Researcher: The target is peptide deformylase from Pseudomonadota: MTVGILRVGSPALREVAAQVANVNDPVVVREAAALGAAIHAFRAEHGFGRAIAAPQIGIAKRMIGLAMSGWPDVIVNPEIVWASNERMTLWDDCMCFPEMLVRVERFASISVRFTDMAGKTHLKEALSRAEAELMQHEIDHLDGKLSFDRAVGENAFVHRSVFETNRSAFAAQVDYFPQS

The starting antibody Fv, numbered sequentially along each chain, is: VH: DVQLQESGPSLVKPSQTLSLTCSVTGDSRISDVWSWIRKFPGNRLEYMGFVLLSVYTYYNPSLKSRISITRDTSKNQYYLDLNSVTTEDTATYYCANIDRGYWGQGTLVTVSA VL: DIVLTQSPATLSVTPGNSVSLSCRASQSVGSFLHWYQQKSHESPRLLIKYASQSMSGIPSRFSGSGSGTDFTLSINSVETEDFGMYFCQQVLDLPLTFGGGTKLEIK

This is the structural model for those sequences.
């Protein structure tokens, strides 16, 4: 059964997700498979999307499904173990809140420790801006935090239709603006 | 620590608009979701909808053409408008923040000629 | 919409005895179910969030269990102040629907 992505307003998105004690637990294995399937189904349907955090599909565990080169399909218990002094602002979007973009502030780089579904521990050091903003966004979901909890400045909320019509004006308002 | 209180008329005539105010005091957050719920005679509860960020709304499809929820951040209030009411809209109306577990006291609205 | 079915509709109990109230969902809601108590002329009081997490200040005689589609609110050694209505609410997906309630009354 395909699990839909929860929308903002669901209290499930505010629950702090539980640590995974054993990646070999049959429930965890099924949930990880569902999570991996969800990000790949999203990409097949929409042509974009790099990650889905487990809470976004109603799974209250610290897991993230990923569809990006150099990373496992599912990471477990991710933890930020270092953050740069440098910060950056960017326009953040979310599958749970697709109608709006939010100007947020994040660390420009982080290092993340995590476990994969084979039980191996990994350390990804000093992530690029693209990976750093993604991981901070997804780890926030595990803590019940959404992009508007990180909003900065006046007029930090923009409807997507306005944003897409005026992209260059919004690019000028942030430190980091990835190409479309 | 948030307190919610509903206010508005206790009697509304059929075909009119039911308008209620929820006043919020205490430590509200920009990320709070402000919901309206009603309880009919016979103890049936219905989730009506919410407003977030003063502009982002959700309305129960059962009410979609009749309901509007808005917020005035300067007064820390949010509002329910329910159009074209009938006697079947007689209920106790609550404002609530489900995520944080806060409910108002409720206000009974009777729809009667 | 996710439908919640509460049973029994009415439960008569002598104070001091224990009871269990059932809530069944039409599809899995994981652990995302709340339990409320509502006494006459009062607003709903959140007792248990997320199936089993007791709210601060709730007597220990109240506990919740279950996941997926089947949920139980247990009241050990019912006291006279416990009589009233009990509702479950799923908090997974919009609209955030409620059960029909169980009336707990003195036998």
């Amino acid at each position: 059964m395909t699990v839909g992505i929860l929308r903002v307003g669901s209290p499930a998105l505010r629950e702090v997700a539980a640590q995974v004690a054993n990646v070999n637990d049959p429930v965890v294995v099924r949930e990880a498979a569902a999570l991996g399937a969800a990000i790949h189904a999203f990409r097949a349907e929409h042509g974009f999307g790099r990650a889905i955090a487990a809470p976004q599909i109603g799974i209250a565990k610290r897991m993230i499904g990923l569809a990006m080169s150099g990373w496992p399909d599912v990471i477990v218990n991710p933890e930020i173990v270092w953050a740069s002094n440098e910060r950056m602002t960017l326009w953040d979007d979310c599958m749970c809140f697709p109608e709006m973009l939010v100007r947020v502030e994040r660390f420009a780089s982080i290092s993340v420790r995590f476990t994969d579904m084979a039980g191996k521990t990994h350390l990804k050091e000093a992530l690029s801006r693209a990976e750093a903003e993604l991981m901070q966004h997804e780890i926030d979901h595990l803590d019940g935090k959404l992009s508007f909890d990180r909003a900065v400045g006046e007029n930090a909320f923009v409807h997507r239709s306005v944003f897409e019509t005026n992209r260059s004006a919004f690019a000028a308002q942030v430190d980091y603006f990835p190409q479309s | 620590d948030v307190q919610l209180q509903e206010s508005g008329p206790s009697l509304v005539k059929p075909s009119q608009t039911l308008s209620l105010t929820c006043s919020v005091t205490g430590d509200s957050r920009i990320s709070d979701v402000w919901s309206w719920i009603r309880k009919f005679p016979g103890n049936r509860l219905e989730y009506m909808g919410f407003v977030l960020l003063s502009v982002y709304t959700y309305y129960n499809p059962s009410l979609k053409s009749r309901i509007s929820i808005t917020r005035d951040t300067s007064k820390n209030q949010y509002y329910l408008d329910l159009n074209s009411v009938t006697t079947e809209d007689t209920a106790t109306y609550y404002c609530a923040n489900i995520d944080r577990g806060y409910w108002g006291q409720g206000t009974l609205v009777t729809v009667s000629a | 919409d996710i439908v919640l079915t509460q049973s029994p509709a009415t439960l008569s109990v002598t104070p001091g005895n224990s009871v269990s109230l059932s809530c069944r969902a039409s599809q899995s809601v994981g652990s995302f179910l709340h339990w409320y108590q509502q006494k006459s002329h009062e607003s709903p009081r959140l007792l248990i969030k997320y199936a089993s997490q007791s709210m601060s200040g709730i007597p220990s005689r109240f506990s919740g269990s279950g996941s997926g589609t089947d949920f139980t609110l247990s009241i050990n050694s019912v006291e006279t102040e416990d009589f009233g209505m009990y509702f479950c609410q799923q908090v997974l997906d919009l609209p955030l629907t409620f059960g029909g309630g169980t009336k707990l009354e003195i036998k």

Modeller: All structures and binding outcomes here are computed predictions, not measurements.

Researcher: The first mutant changes L:leucine 92 to isoleucine and L:leucine 96 to valine, in light-chain CDR-L3. L:Leu92 touches the target's Leu6 and hydrogen-bonds through its backbone to Ser10, while L:Leu96 meets Pro11. What happens?

Modeller: Predicted affinity is far lower, and the complex cannot be modelled reliably. Both replacements branch close to the backbone, which may fit this target loop poorly. The starting design remains the current lead.

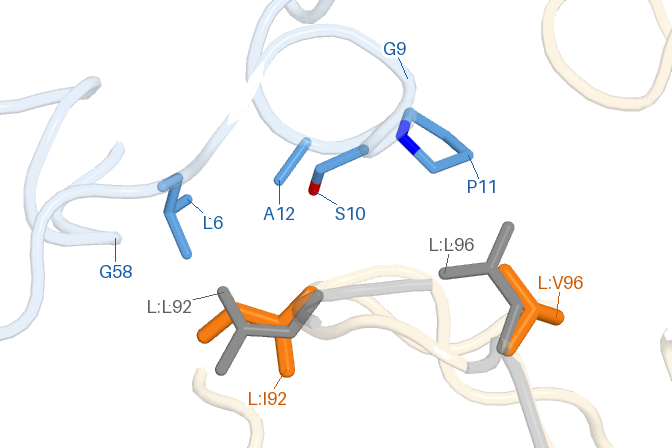
L:Leu92 to isoleucine and L:Leu96 to valine, with old side chains gray, new ones orange, and target residues including Leu6, Ser10 and Pro11 blue. Each close-up shows one of several predicted models, with close polar atoms joined by dashes; the text goes by what most predictions agree on, which may be fewer bonds.

Researcher: What about L:serine 31 to glycine and L:aspartate 93 to arginine? The serine has no consistent contact, and the aspartate grazes Leu6 and Ser10.

Modeller: The pair is predicted to be helpful and becomes the current lead. L:Gly31 makes no lasting contact either, but L:Arg93 lies against Leu6. Its longer side chain may supply useful surface, though the mutations are not separated.

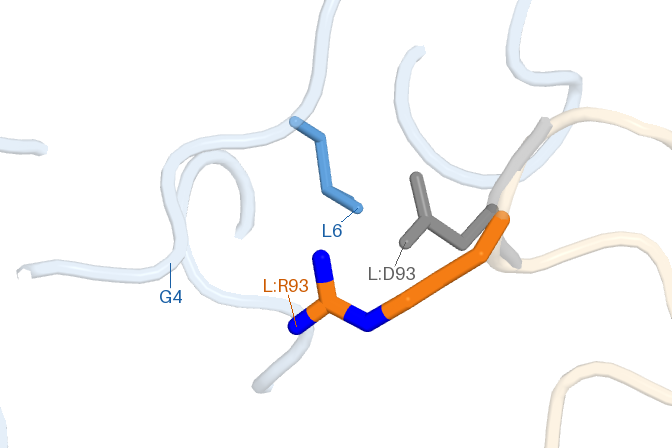
L:Asp93 to arginine, with target Gly4 and Leu6.

Researcher: In heavy-chain CDR-H2, take H:leucine 52 to isoleucine and H:tyrosine 56 to phenylalanine. The leucine touches Val8 and Phe148. The tyrosine hydrogen-bonds to Arg7 and contacts Val8, Phe97 and Glu99.

Modeller: The modelled interaction gets much weaker, so neither is kept. Both retain their packing partners, and H:Ser31 gains a hydrogen bond to Arg14, but the Arg7 bond disappears, as does one from L:Gln53 to Glu15. The contacts don't settle which mutation matters.

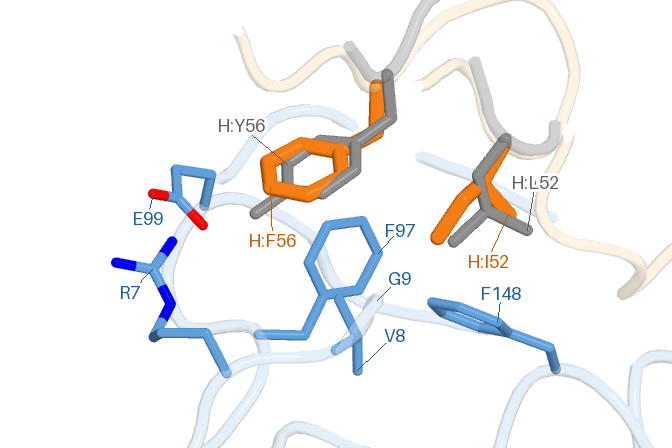
H:Leu52 to isoleucine and H:Tyr56 to phenylalanine, with target Arg7, Val8, Phe97 and Phe148.

Researcher: And L:phenylalanine 32 to leucine with L:valine 91 to isoleucine? The CDR-L1 ring meets Ala12, Glu15 and Gly58. The valine touches Pro11, and its backbone bonds to Ser10 and Ala12.

Modeller: That is expected to reduce affinity sharply, with no trustworthy structure. Losing the flat ring, or crowding those backbone bonds, could be responsible. The current lead stands.

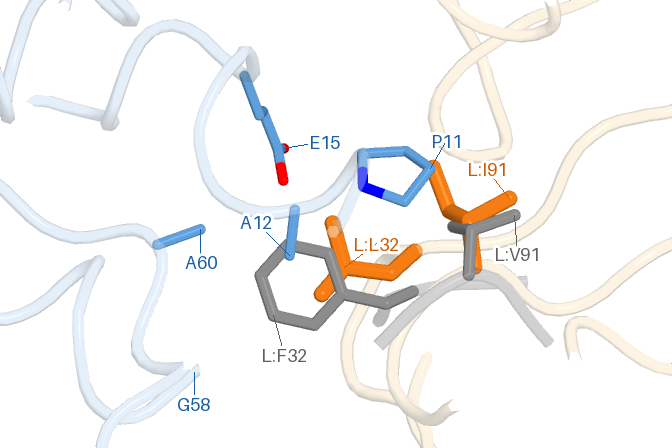
L:Phe32 to leucine and L:Val91 to isoleucine, with target Pro11, Ala12 and Glu15.

Researcher: Suppose we change L:tyrosine 50 to serine and L:valine 91 to glycine. Both touch Pro11. The CDR-L2 tyrosine also hydrogen-bonds to its backbone and rests against Glu15.

Modeller: This is predicted to be very harmful and is dropped. The binding geometry is uncertain, but two such small residues probably leave the Pro11 helix poorly supported.

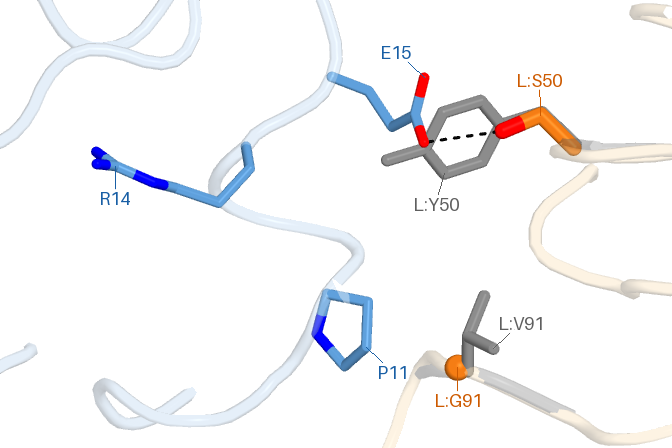
L:Tyr50 to serine and L:Val91 to glycine, with target Pro11, Arg14 and Glu15.

Researcher: How about H:serine 28 to phenylalanine, at a CDR-H1 position without steady contact, plus L:tyrosine 50 to lysine, beside Pro11 and Glu15?

Modeller: Predicted affinity is higher, making this the current lead. H:Phe28 finds no regular partner. L:Lys50 gives up Pro11 but forms a salt bridge with Glu15, as does framework L:Lys49, and L:Arg93 now bonds to the Gly4 backbone. Charge pairing plausibly outweighs lost heavy-chain contacts with Val8, Asp149 and Phe157.

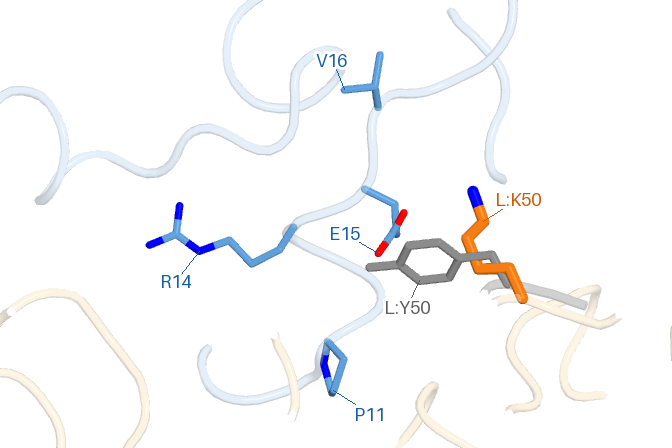
L:Tyr50 to lysine, with target Pro11 and Glu15.

Researcher: What follows from H:valine 33 to tyrosine and L:leucine 96 to tyrosine? They sit against Gly9 and Pro11, respectively.

Modeller: The pair is expected to hurt badly and is discarded. No dependable complex emerges, perhaps because the target loop comes too close to admit large rings.

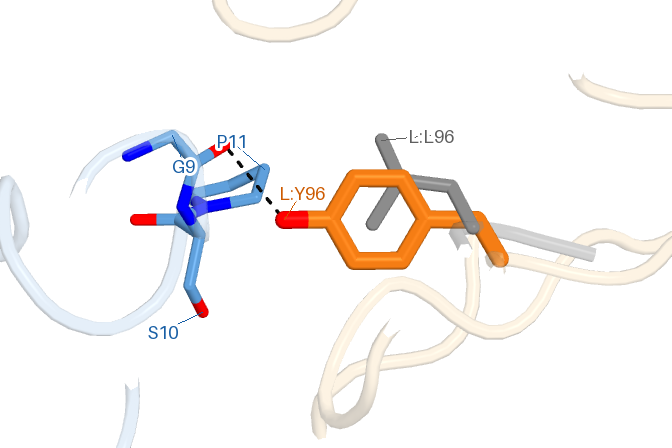
L:Leu96 to tyrosine, with target Gly9, Ser10 and Pro11.

Researcher: Consider L:lysine 50 to leucine and L:leucine 96 to phenylalanine, replacing partners of Glu15 and Pro11.

Modeller: Predicted affinity falls steeply, and the arrangement is unresolved. Leucine cannot form the salt bridge, and a ring may again crowd Pro11. We keep the current lead.

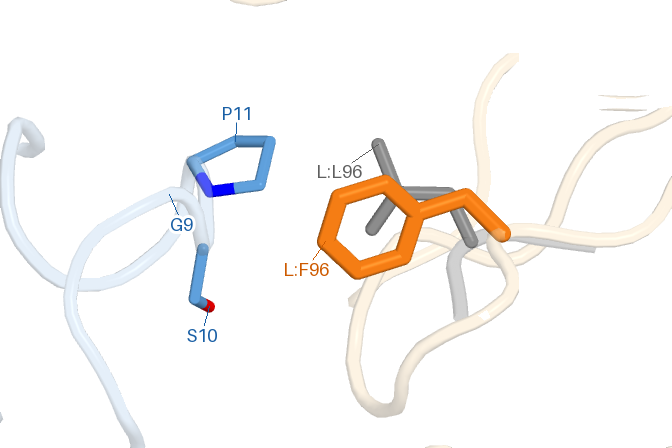
L:Leu96 to phenylalanine, with target Gly9, Ser10 and Pro11.

Researcher: What of H:tyrosine 56 to arginine with L:arginine 93 to phenylalanine? The tyrosine now bonds to Arg7 and Glu99 and touches Phe97 and Met100. The arginine engages Gly4 and Leu6.

Modeller: The modelled interaction gets far weaker, without a credible placement, so both are left behind. H:Arg56 would bring positive charge near Arg7, and a phenylalanine side chain cannot hydrogen-bond to Gly4. Either could contribute.

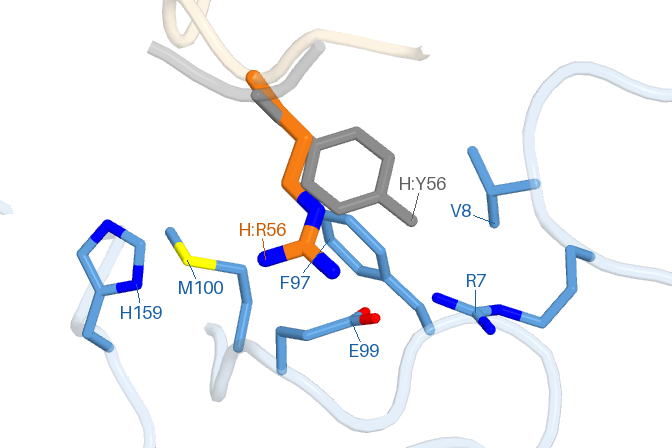
H:Tyr56 to arginine, overlaid on the earlier complex, with target Arg7, Phe97 and Glu99.

Researcher: And H:tyrosine 56 to arginine alongside H:serine 31 to lysine? That CDR-H1 serine touches Phe148, and its backbone bonds to Arg14.

Modeller: This too is expected to hurt greatly and is not adopted. The structure is unreliable, but the shared arginine looks suspect despite nearby Glu99, and lysine might repel Arg14.

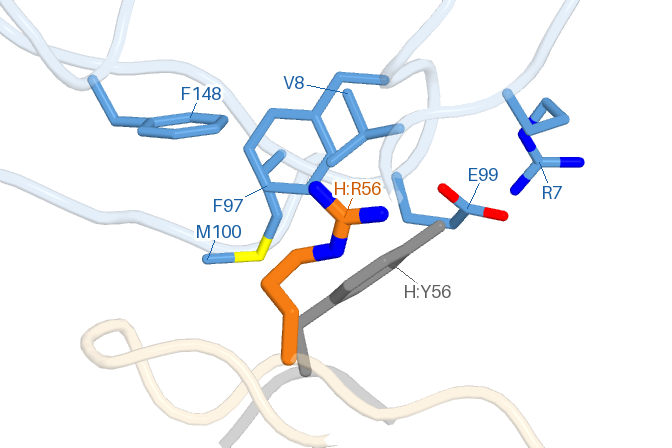
H:Tyr56 to arginine, overlaid on the earlier complex, with target Arg7, Glu99 and Phe148.

Researcher: Take L:valine 91 to serine and L:leucine 92 to tyrosine. They touch Pro11 and Leu6, and their backbones bond to Ala12 and Ser10.

Modeller: Predicted affinity is much lower, with no convincing fit, so the current lead stays. Altered side-chain sizes may disturb the close approach those backbone bonds need.

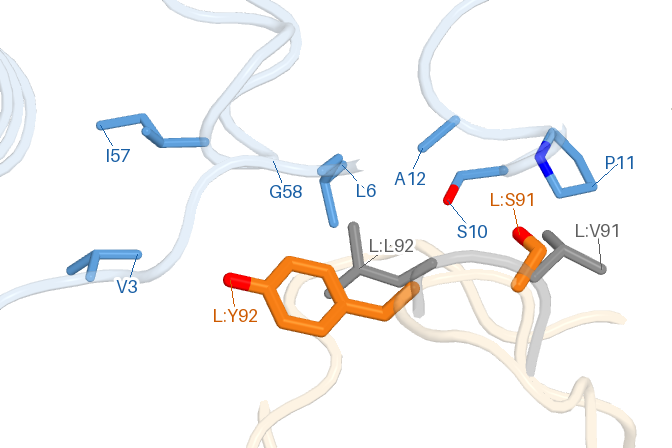
L:Val91 to serine and L:Leu92 to tyrosine, with target Leu6, Ser10, Pro11 and Ala12.

Researcher: What about H:tyrosine 56 to phenylalanine, at the Arg7 and Glu99 site, with H:aspartate 99 to threonine? That CDR-H3 aspartate contacts Pro11.

Modeller: Together they are predicted to be harmless but no gain, so neither is carried forward. H:Phe56 loses both hydrogen bonds yet meets Val8, Phe97, Met100 and Phe148. H:Thr99 only brushes Pro11 and Arg14, and H:Leu53 loses Phe97. The ring may matter more than the hydroxyl, which casts suspicion on the earlier H:Ile52.

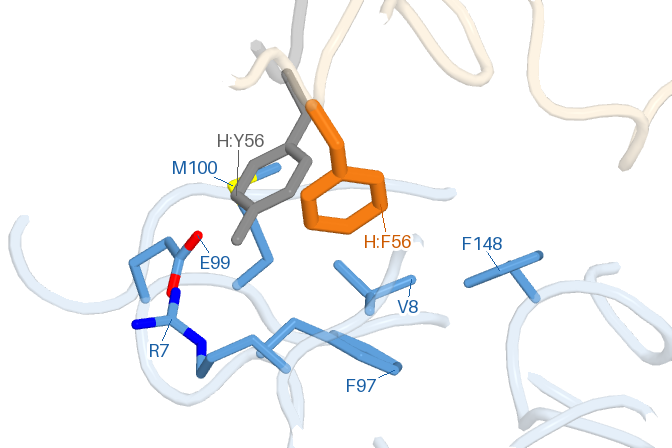
H:Tyr56 to phenylalanine, with target Val8, Phe97, Met100 and Phe148.

Researcher: Then H:tyrosine 56 to glutamine, at that same site, and L:leucine 94 to methionine, against Gly9?

Modeller: They are expected to reduce affinity severely and are set aside. The pose is doubtful. Glutamine can hydrogen-bond but lacks a ring to cover Phe97 and Met100, although the methionine could also be responsible.

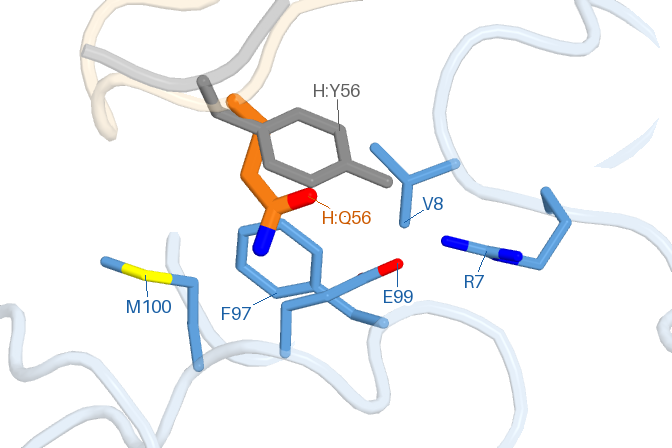
H:Tyr56 to glutamine, overlaid on the earlier complex, with target Phe97, Glu99 and Met100.

Researcher: How do H:leucine 52 to isoleucine and L:arginine 93 to lysine fare? The leucine touches Phe148, and the arginine contacts Gly4 and Leu6.

Modeller: The modelled interaction gets much weaker, leaving the current lead in place. H:Ile52 only skims Val8 and Phe148, while L:Lys93 loses the Gly4 bond and scarcely reaches Leu6. Regained heavy-chain contacts with Phe157 and Asp149 don't compensate. Shape seems to matter beyond hydrophobicity or charge.

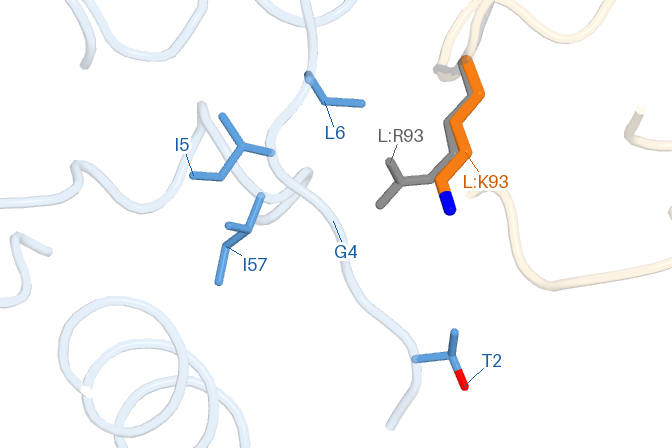
L:Arg93 to lysine, with target Gly4 and Leu6.

Researcher: What about H:leucine 53 to alanine with H:aspartate 99 to threonine? The leucine meets Phe97, Phe148 and Phe157, and the aspartate meets Pro11.

Modeller: This is expected to enhance affinity and becomes the current lead. H:Ala53 keeps Phe148 and Phe157, and H:Thr99 rests against Arg14. H:Ser31 regains its Asp149 bond and H:Leu52 regains Val8, though L:Phe32 loses Ala60. The smaller alanine may let the heavy chain settle closer, but threonine may contribute too.

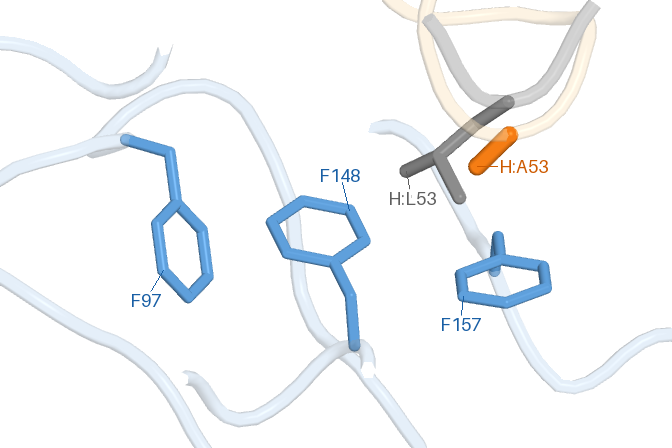
H:Leu53 to alanine, with target Phe97, Phe148 and Phe157.

Researcher: And H:serine 31 to proline with H:tyrosine 56 to tryptophan? The serine bonds to Arg14 and Asp149, the tyrosine to Arg7 and Glu99.

Modeller: The pair is predicted to be harmful and is not kept. Those hydrogen bonds vanish. H:Pro31 retains Phe148 and H:Trp56 retains Phe97 and Met100, but H:Leu52 loses Val8 and H:Ala53 loses Phe148. Proline lacks a hydrogen-bond donor, and the larger ring may displace its neighbours.

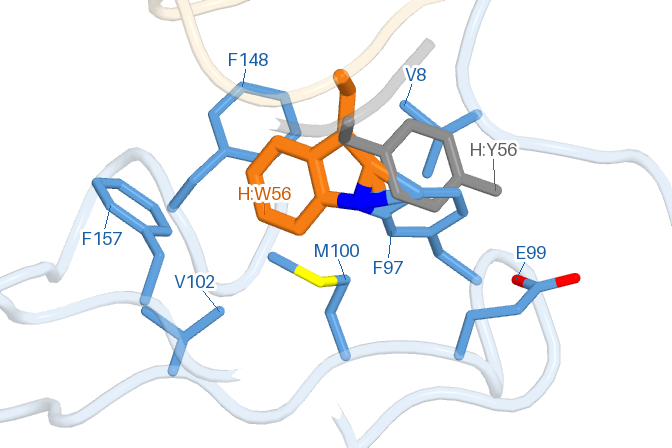
H:Tyr56 to tryptophan, with target Val8, Phe97, Glu99 and Met100.

Researcher: Consider H:alanine 53 to glycine and L:lysine 50 to tyrosine. The alanine touches Phe148 and Phe157, and the lysine pairs with Glu15.

Modeller: Predicted affinity is lower, so the current lead holds. H:Gly53 has no stable contact. L:Tyr50 recovers its Pro11 bond and L:Gln53 bonds to Glu15, but both salt bridges go. Losing the methyl group and the charge pairing probably outweighs those gains.

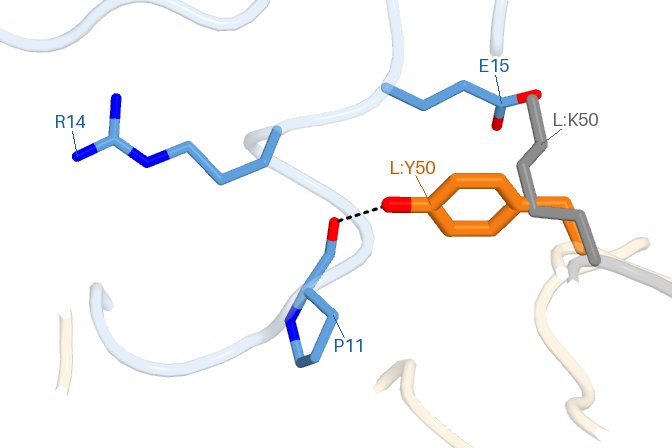
L:Lys50 to tyrosine, with target Pro11, Arg14 and Glu15.

Researcher: Which design comes out best overall?

Modeller: The one carrying H:Phe28, H:Ala53, H:Thr99, L:Gly31, L:Lys50 and L:Arg93. Its interface is confidently modelled, and its predicted affinity is far above the starting design's: VH: DVQLQESGPSLVKPSQTLSLTCSVTGDFRISDVWSWIRKFPGNRLEYMGFVLASVYTYYNPSLKSRISITRDTSKNQYYLDLNSVTTEDTATYYCANITRGYWGQGTLVTVSA VL: DIVLTQSPATLSVTPGNSVSLSCRASQSVGGFLHWYQQKSHESPRLLIKKASQSMSGIPSRFSGSGSGTDFTLSINSVETEDFGMYFCQQVLRLPLTFGGGTKLEIK

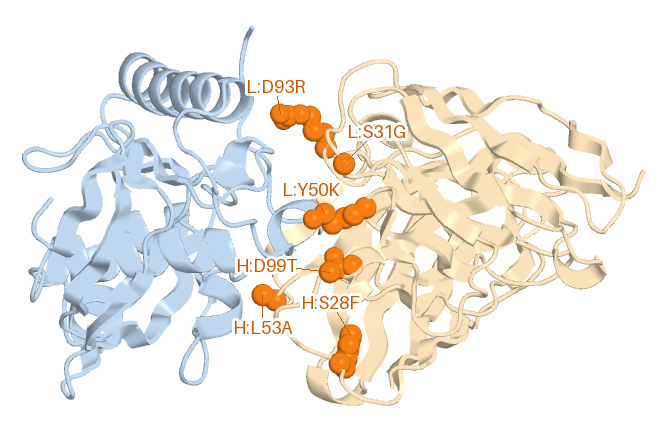
The final complex, with the target pale blue, the binder pale orange and changed side chains as orange spheres.

Researcher: What does this target want from a binder?

Modeller: Mutations came in pairs, so individual preferences are inferences. Along the target's Leu6 to Ala12, the predictions favor a snug hydrophobic fit from L:Val91, L:Leu92, L:Leu94, L:Leu96 and H:Val33, preserving backbone bonds to Ser10 and Ala12, with L:Phe32 alongside. They favor lysines at L:49 and L:50 for Glu15, and arginine at L:93 for Gly4 and Leu6.

Around Phe148 and Phe157, they favor H:Leu52 and a small side chain at H:53, with H:Ser31 bonding to Asp149 and H:Thr99 against Arg14. Position H:56 suits tyrosine, or possibly phenylalanine, against Phe97 and Met100. They argue against rings at L:96, resizing L:Val91, isoleucine at H:52, glycine at H:53, and arginine, glutamine or tryptophan at H:56.